# Designing a minibinder for DNA polymerase III subunit chi

The starting design is a 68-residue helical minibinder that rests its first and third helices against DNA polymerase III subunit chi from Alphaproteobacteria. All structures and binding effects here are model predictions, not experimental findings.

Target sequence: MSKKLPEIFFYKLKNTSSELFLINLIEKSINNNWNSVVLTDNIERMEEINDLLWTYNETSFLPHGSQNDKNREHHKIYLTCEEENPNKSNIIFSIDGILINNMKYWERCVYIFNEQNLKIVDQFELYKNQINLSDYSLKSFEQDINSKWINSN

Starting binder: PPPISEASLKEFVEYLLELAKQDPEFAEEFEKLIQELISASPNPDKLTAAFRSAKRRAREIKRRMREA

Predicted complex (target, then binder):
């Protein structure tokens, strides 16, 4: 009977590329048989992530597409500027400080941001205080000076 | 450099096959890439070179598809 609560993960990065960390999480999601959506602020940002998926590793391939492609439903990784789920994804990633409006829809929402972006950091601290923990399972991680992960509030 | 995993090759070939089915105008170009991968597969060095080349060429074909 018990249904697992939707999960919300916050990753505050220090001296770590947001884009490469995102790709690492996407690889783990694919290995867990999860399709994913990546929500970006704008088309230019979407295309940057798209290019990186083609080039980050010369000897592997992560099957991906974007809102510019015809067959949105066939992509294991879907890049978009709109909050949508055409590929039956379990997880959505937000990398540019974009708030996910319908967090109950997703099995997991992931916010990735750099500690140097003080406006986004402040935004997410306020946002976390508004999240009802009876409705969501919330985890917040940040890196220390040595880029080691710690569980934070 | 690590060798190309069977999983990565399979994912890429399936990706190319899907693109070929969905766009008849460009289907032959994607099918050519698949044949080159198959032809190279018995030789790990040839497969690595074919895989890198096919990724670059597939990306360019997709760019042309958007513009068509």
């Amino acid at each position: 009977m018990s249904k697992k609560l939707p999960e919300i993960f916050f990753y505050k990065l220090k001296n770590t590329s947001s884009e490469l960390f995102l790709i690492n999480l996407i690889e783990k999601s694919i290995n867990n048989n999860w399709n994913s959506v990546v929500l970006t602020d704008n088309i230019e940002r979407m295309e940057e992530i798209n290019d990186l998926l083609w080039t980050y590793n010369e000897t592997s391939f992560l099957p991906h597409g974007s809102q510019n492609d015809k067959n949105r439903e066939h992509h294991k990784i879907y890049l978009t500027c709109e909050e949508e789920n055409p590929n039956k994804s379990n997880i959505i990633f937000s990398i540019d400080g974009i708030l996910i409006n319908n967090m109950k829809y997703w099995e997991r929402c992931v916010y990735i941001f750099n500690e140097q972006n003080l406006k986004i950091v402040d935004q997410f601290e306020l946002y976390k205080n508004q999240i009802n923990l009876s409705d969501y399972s919330l985890k917040s991680f940040e890196q220390d000076i040595n880029s080691k992960w710690i569980n934070s509030n | 450099p690590p060798p190309i995993s069977e999983a990565s090759l399979k994912e890429f070939v399936e990706y190319l096959l899907e693109l070929a089915k969905q766009d008849p105008e460009f289907a032959e170009e994607f099918e050519k890439l698949i044949q080159e991968l198959i032809s190279a597969s018995p030789n790990p060095d040839k497969l690595t070179a074919a895989f890198r080349s096919a990724k670059r060429r597939a990306r360019e074909i997709k760019r042309r598809m958007r513009e068509a």

Binder helix 1 runs from target S60 past F61 and P63 to H74 and N71. Helix 3 crosses the target's W54 and an acidic stretch that includes D51, E58 and D69. Each candidate is compared with the baseline, the best design up to that point. Substitutions are always in the binder, and target residues are identified as such.

## Y15M

Does Y15M hurt or help predicted binding? It hurts. Y15, on helix 1, lies against target W54, F61 and P63 and hydrogen-bonds to the target's H64 backbone. With methionine, the binder cannot be placed reliably. A flexible chain is probably a poor replacement for a flat ring among these cyclic side chains.

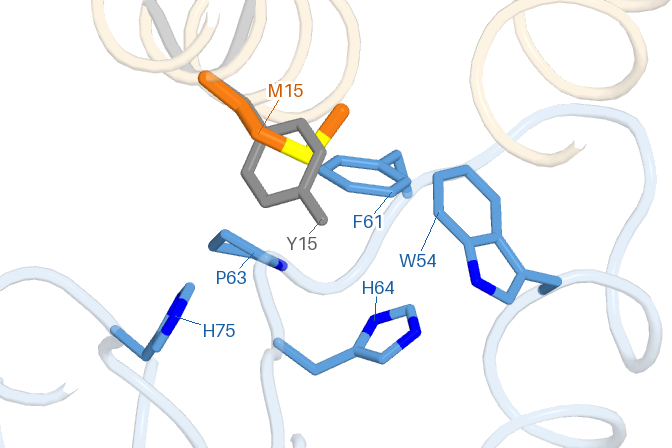
Y15M laid onto the baseline pose near target W54, F61, P63 and H64, with the old side chain gray, the new one orange and target residues blue. Here and below, any dashes link polar atoms that lie close in one sampled model; some don't hold up in repeat predictions, and the text doesn't count them.

## I4L + F12I + A58D + K62H

Does this set strengthen the binder's hold? No, predicted binding weakens, and the pose is uncertain. In the baseline, I4 meets target T59, F12 meets target F61, and A58 and K62 flank target W54, with K62 also pairing with target D69. Losing a ring, putting an acid beside tryptophan or giving up a positive charge could each be costly, but their effects cannot be separated.

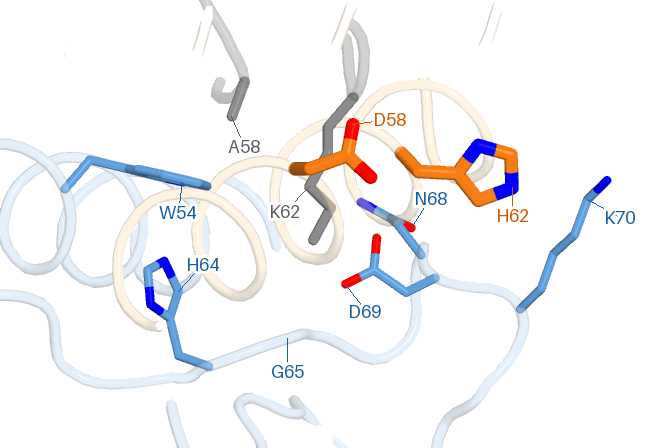
K62H and A58D laid onto the baseline pose near target W54 and D69.

## K62E

Is binding gained or reduced with K62E? The model says reduced, and it finds no dependable pose. This helix 3 lysine touches target W54 and forms a salt bridge with target D69. Glutamate puts a negative charge opposite that aspartate, likely turning attraction into repulsion.

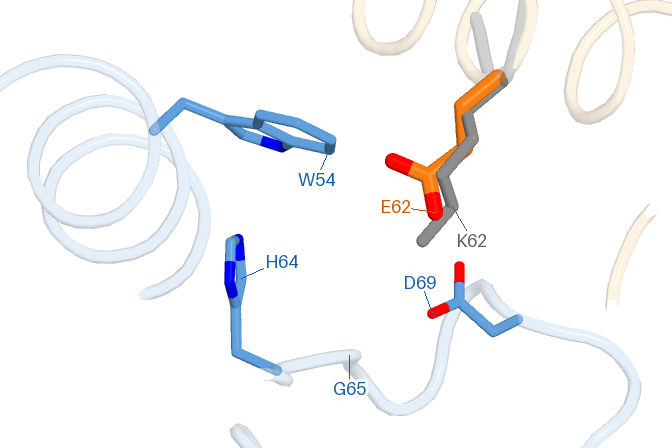
K62E beside target W54, H64 and D69.

## R66E

Might the R66E variant be expected to bind more poorly? No, binding should be similar. Near the end of helix 3, glutamate keeps arginine's contact with target N68 but sits close to the like-charged target D69. Binder R63 gains a salt bridge to target D51, while E18 loses target H74 and K62 loses target W54. These changes may roughly cancel, and the baseline keeps R66.

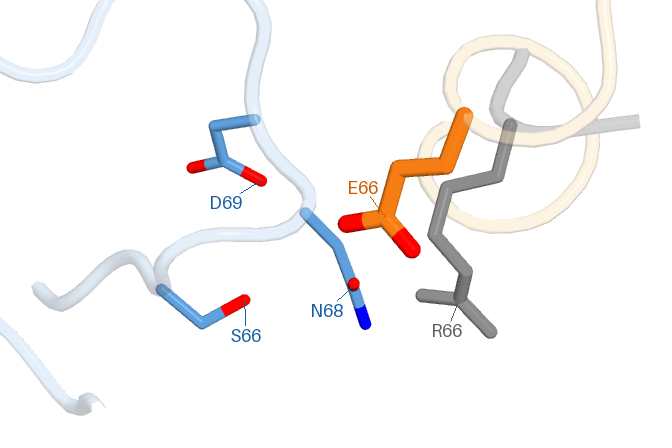
R66E beside target S66, N68 and D69.

## I4D + Q22L + R59K + R66A

Do these substitutions help or hurt in the model? They hurt, leaving the binder's placement unresolved. I4D puts a charge where a hydrophobic chain meets target T59, and Q22L removes the amide that bonds to target N71. R59K shortens the side chain spanning target D51 and W54, and R66A trims the one reaching target N68. No single change can be blamed.

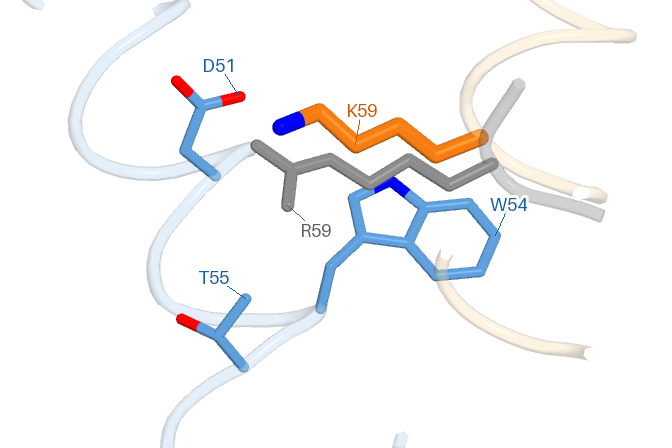
R59K beside target D51, W54 and T55.

## Y15E

Does Y15E tighten the binder's grip? No, it is predicted to loosen, and no trustworthy pose emerges. Glutamate offers a charge where tyrosine presents a ring to target W54, F61 and P63. Since methionine also does poorly, this patch seems to favor aromatic shape as well as hydrophobicity.

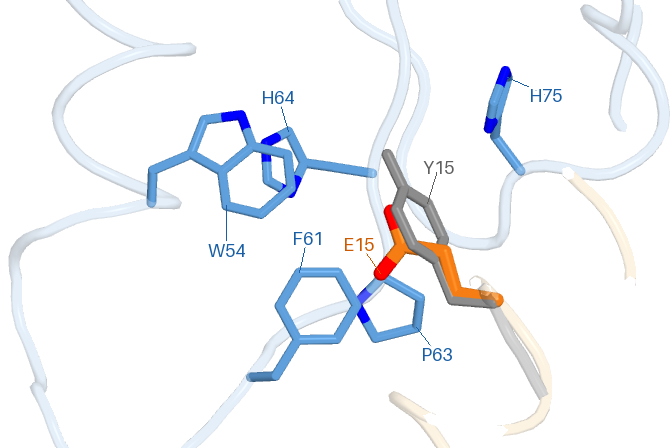
Y15E laid onto the baseline pose near target W54, F61 and P63.

## E18L

Is predicted binding gained or reduced with E18L? It is gained. On helix 1, glutamate's hydrogen bond to target H74 gives way to leucine resting against target H74 and N71. A nonpolar surface may suit the histidine ring better than a partly buried charge does.

The wider interface shifts too. Binder P2 gains a backbone hydrogen bond to target T59, K55 reaches target F61, and R66 pairs with target E47. Y15 loses target P63 and H64, and K62 loses target W54. E18L joins the baseline.

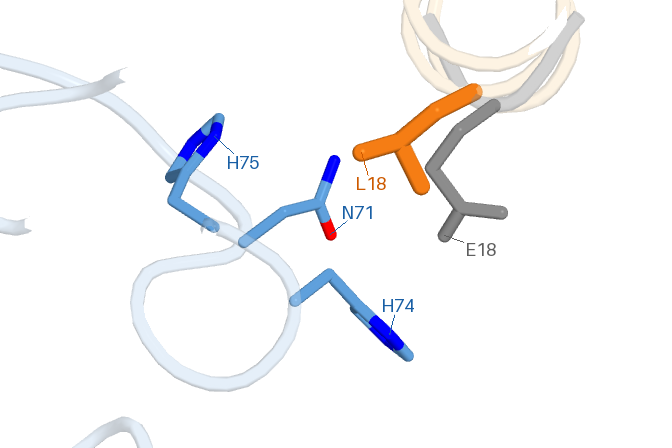
E18L beside target N71, H74 and H75.

## E11Y + L18V + K55F + R59H

Should this candidate be expected to bind more poorly? Yes, far more poorly, with no clear docking position. E11Y removes a salt bridge to target K76, and L18V shortens the contact with target H74. Phenylalanine cannot make K55's hydrogen bonds to the backbone of target W54, N57 and S60, and histidine is a doubtful partner for target D51. Any of these could contribute.

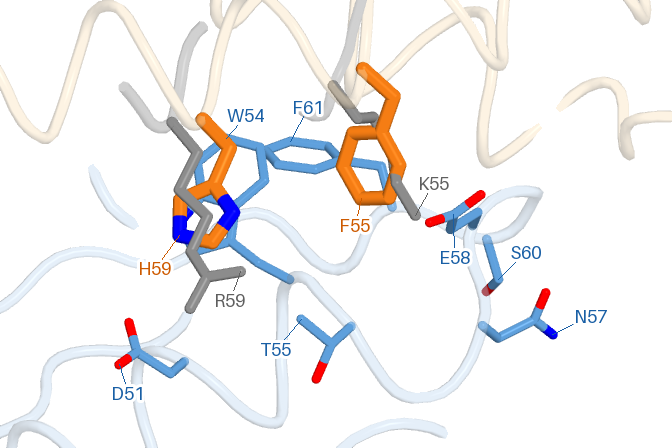
K55F and R59H near target D51, W54, N57 and S60.

## L18I

Does L18I hurt or help predicted binding? It hurts badly, and the pose becomes unreliable. Isoleucine is as large and hydrophobic as leucine but branches next to the backbone. That shape may fit poorly against target N71 and H74 or sit less comfortably in the helix. Valine, part of the previous candidate, branches the same way.

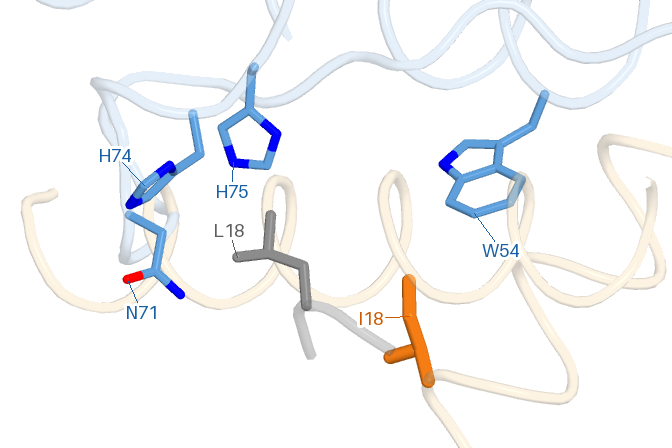
L18I laid onto the baseline pose near target N71 and H74.

## F51M

Does F51M strengthen the binder's hold? No, computed binding gets weaker. From helix 3, phenylalanine covers target T59, S60 and F61, whereas methionine only grazes target E58, S60 and F61. Binder F12 gains target W54, but K55 loses target F61 and R66 loses its salt bridge to target D69. The broad ring probably supports this target loop better.

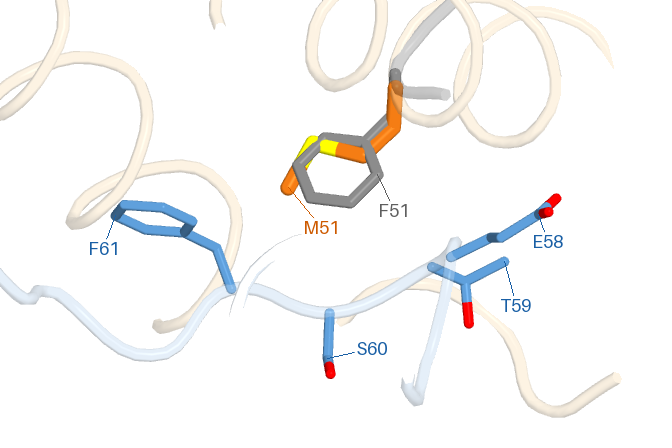
F51M beside target E58, T59, S60 and F61.

## S5A + Y15A + L18I + Q22F

Is binding gained or reduced with this combination? The prediction is a sharp reduction, without a settled pose. Binder S5 only brushes target T59, and Q22 is similarly loose against target K70 and N71. Y15A strips the ring from target W54 and F61. L18I alone causes a large drop, so this result says little about the other substitutions.

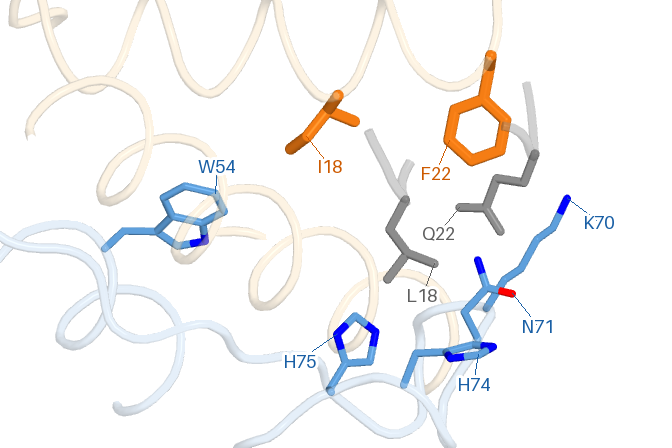
Q22F and L18I laid onto the baseline pose near target K70, N71 and H74.

## K62R

Might K62R be expected to weaken binding? No, it should bind better. Both residues touch target D69 and form a salt bridge with it, so the contacts alone do not explain the gain. Arginine's broader charged group may engage the aspartate more fully, consistent with the loss when this charge is reversed. K62R is carried forward.

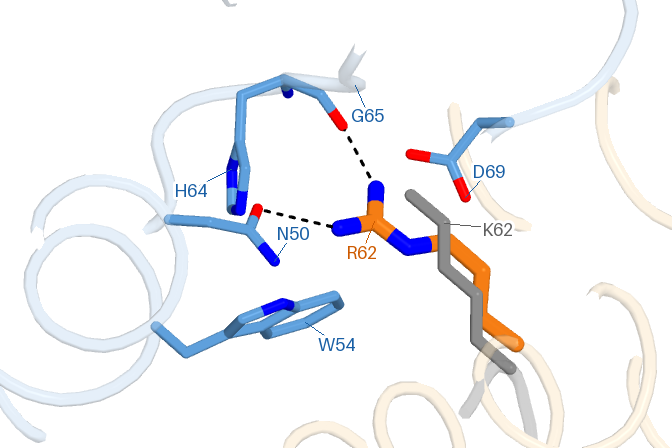
K62R beside target W54, H64 and D69.

## Q22E

Does Q22E help or hurt in the model? It does neither. At the end of helix 1, glutamate keeps glutamine's contact with target N71 and adds a hydrogen bond to it. Binder A58 gains contact with target W54, while R66 loses a hydrogen bond to target S66. This spot apparently accepts an amide or an acid, and Q22 stays.

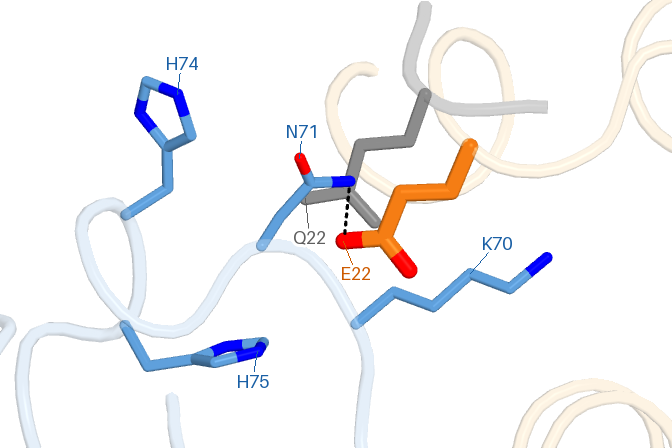
Q22E beside target K70, N71 and H74.

## A50V

Does A50V strengthen predicted binding? Yes, it does. Neither alanine nor valine at this helix 3 position makes steady contact with the target, so the contacts offer no explanation. Valine might firm up the binder next to F51, but that is conjecture. A50V enters the baseline.

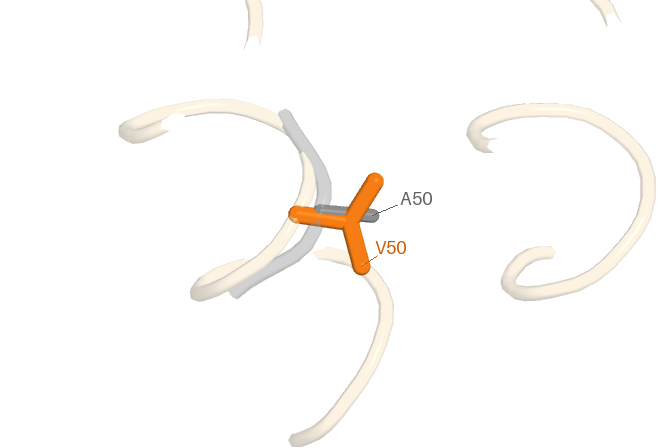
A50V, with no target residue close enough to be drawn.

## P2Q

Is predicted binding gained or reduced with P2Q? It is greatly reduced, and the binder's position becomes doubtful. Proline, in the opening loop, makes only glancing contact with target T59, too little to account for the drop. Its rigid ring may keep the loop in a shape that fits the target.

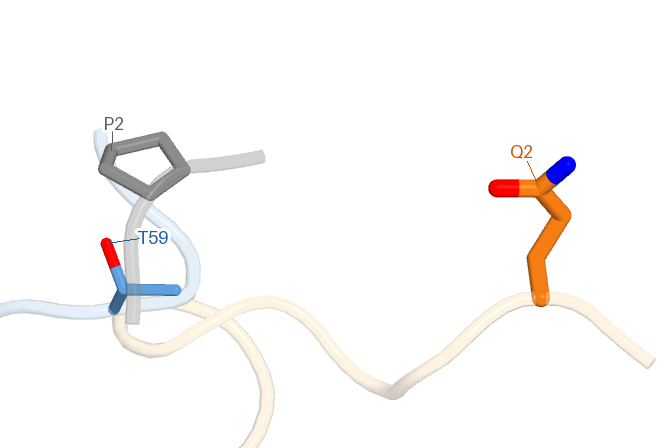
P2Q laid onto the baseline pose near target T59.

## P1M + I4V + A7Q + Y15F

Would this candidate be expected to bind more poorly? No, better binding is expected. M1 reaches target E58 and T59, where proline has no lasting contact. V4 keeps the contact with target T59, and position 7 has no steady target partner before or after.

F15 gives up tyrosine's hydrogen bond to the target H64 backbone but keeps target F61 and P63 and adds target W54. Binder Q22 also gains a hydrogen bond to target N71. The tyrosine hydroxyl appears dispensable here, though no substitution can take sole credit. All four are kept.

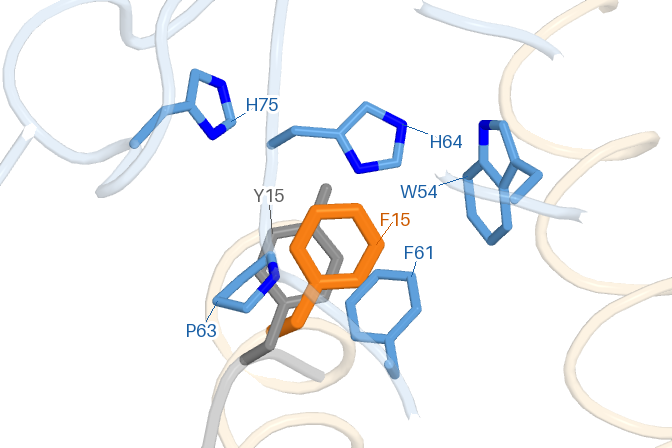
Y15F beside target W54, F61, P63 and H64.

## K55R

Does K55R hurt or help predicted binding? It hurts greatly. Arginine preserves lysine's hydrogen bonds to the backbone of target W54, N57 and S60 and adds contact with target E58, which binder M1 loses. Those small changes do not explain so large a drop. Lysine's compact tip may fit this cluster of backbone oxygens better than arginine's wide one. The baseline keeps K55.

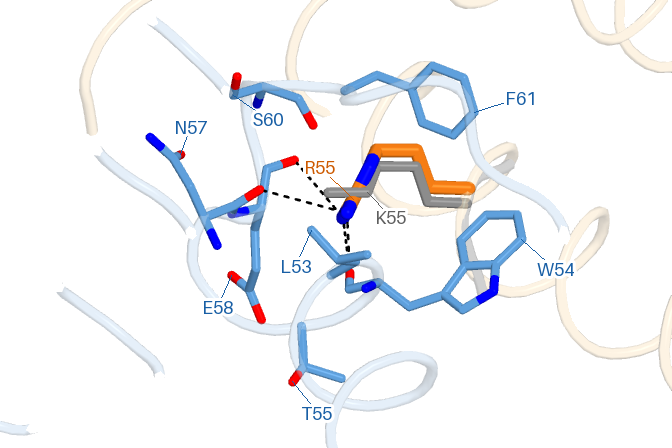
K55R beside target W54, N57, E58 and S60.

## The resulting design

The best design carries P1M + I4V + A7Q + Y15F + E18L + A50V + K62R. It is predicted to bind far better than the starting design, and its interface is modelled with confidence.

Final binder: MPPVSEQSLKEFVEFLLLLAKQDPEFAEEFEKLIQELISASPNPDKLTAVFRSAKRRAREIRRRMREA

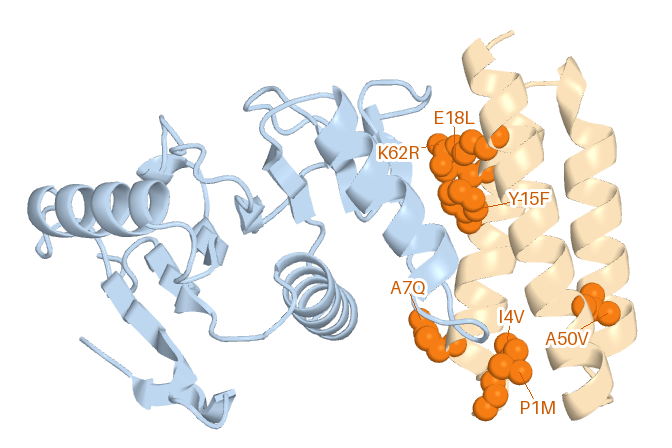
The whole final complex, with the target pale blue, the binder pale orange and side chains that differ from the start shown as orange spheres.

## What this target wants

The predictions favor aromatic rings around the target's W54, F61 and P63 patch and the neighboring loop. Binder position 15 does best with a ring, and F51 outperforms methionine. F12 also meets target F61 but is never tested alone. Against target H74, position 18 favors leucine over glutamate and especially over isoleucine.

Along helix 3, the predictions favor positive side chains of particular shapes. Position 55 prefers lysine for bonding to the target backbone. Position 62 prefers arginine, which in the final model pairs with target D69 and hydrogen-bonds to target H75 and the H64 backbone. R59 pairs with target D51 and is changed only alongside other residues. Positions 22 and 66 tolerate glutamate, while P2 and V50 are favored despite little or no side-chain contact with the target.

The changes to avoid, according to the predictions, are removing the ring at binder position 15 or 51, branching next to the backbone at 18, arginine at 55, an acid at 62 and glutamine at 2.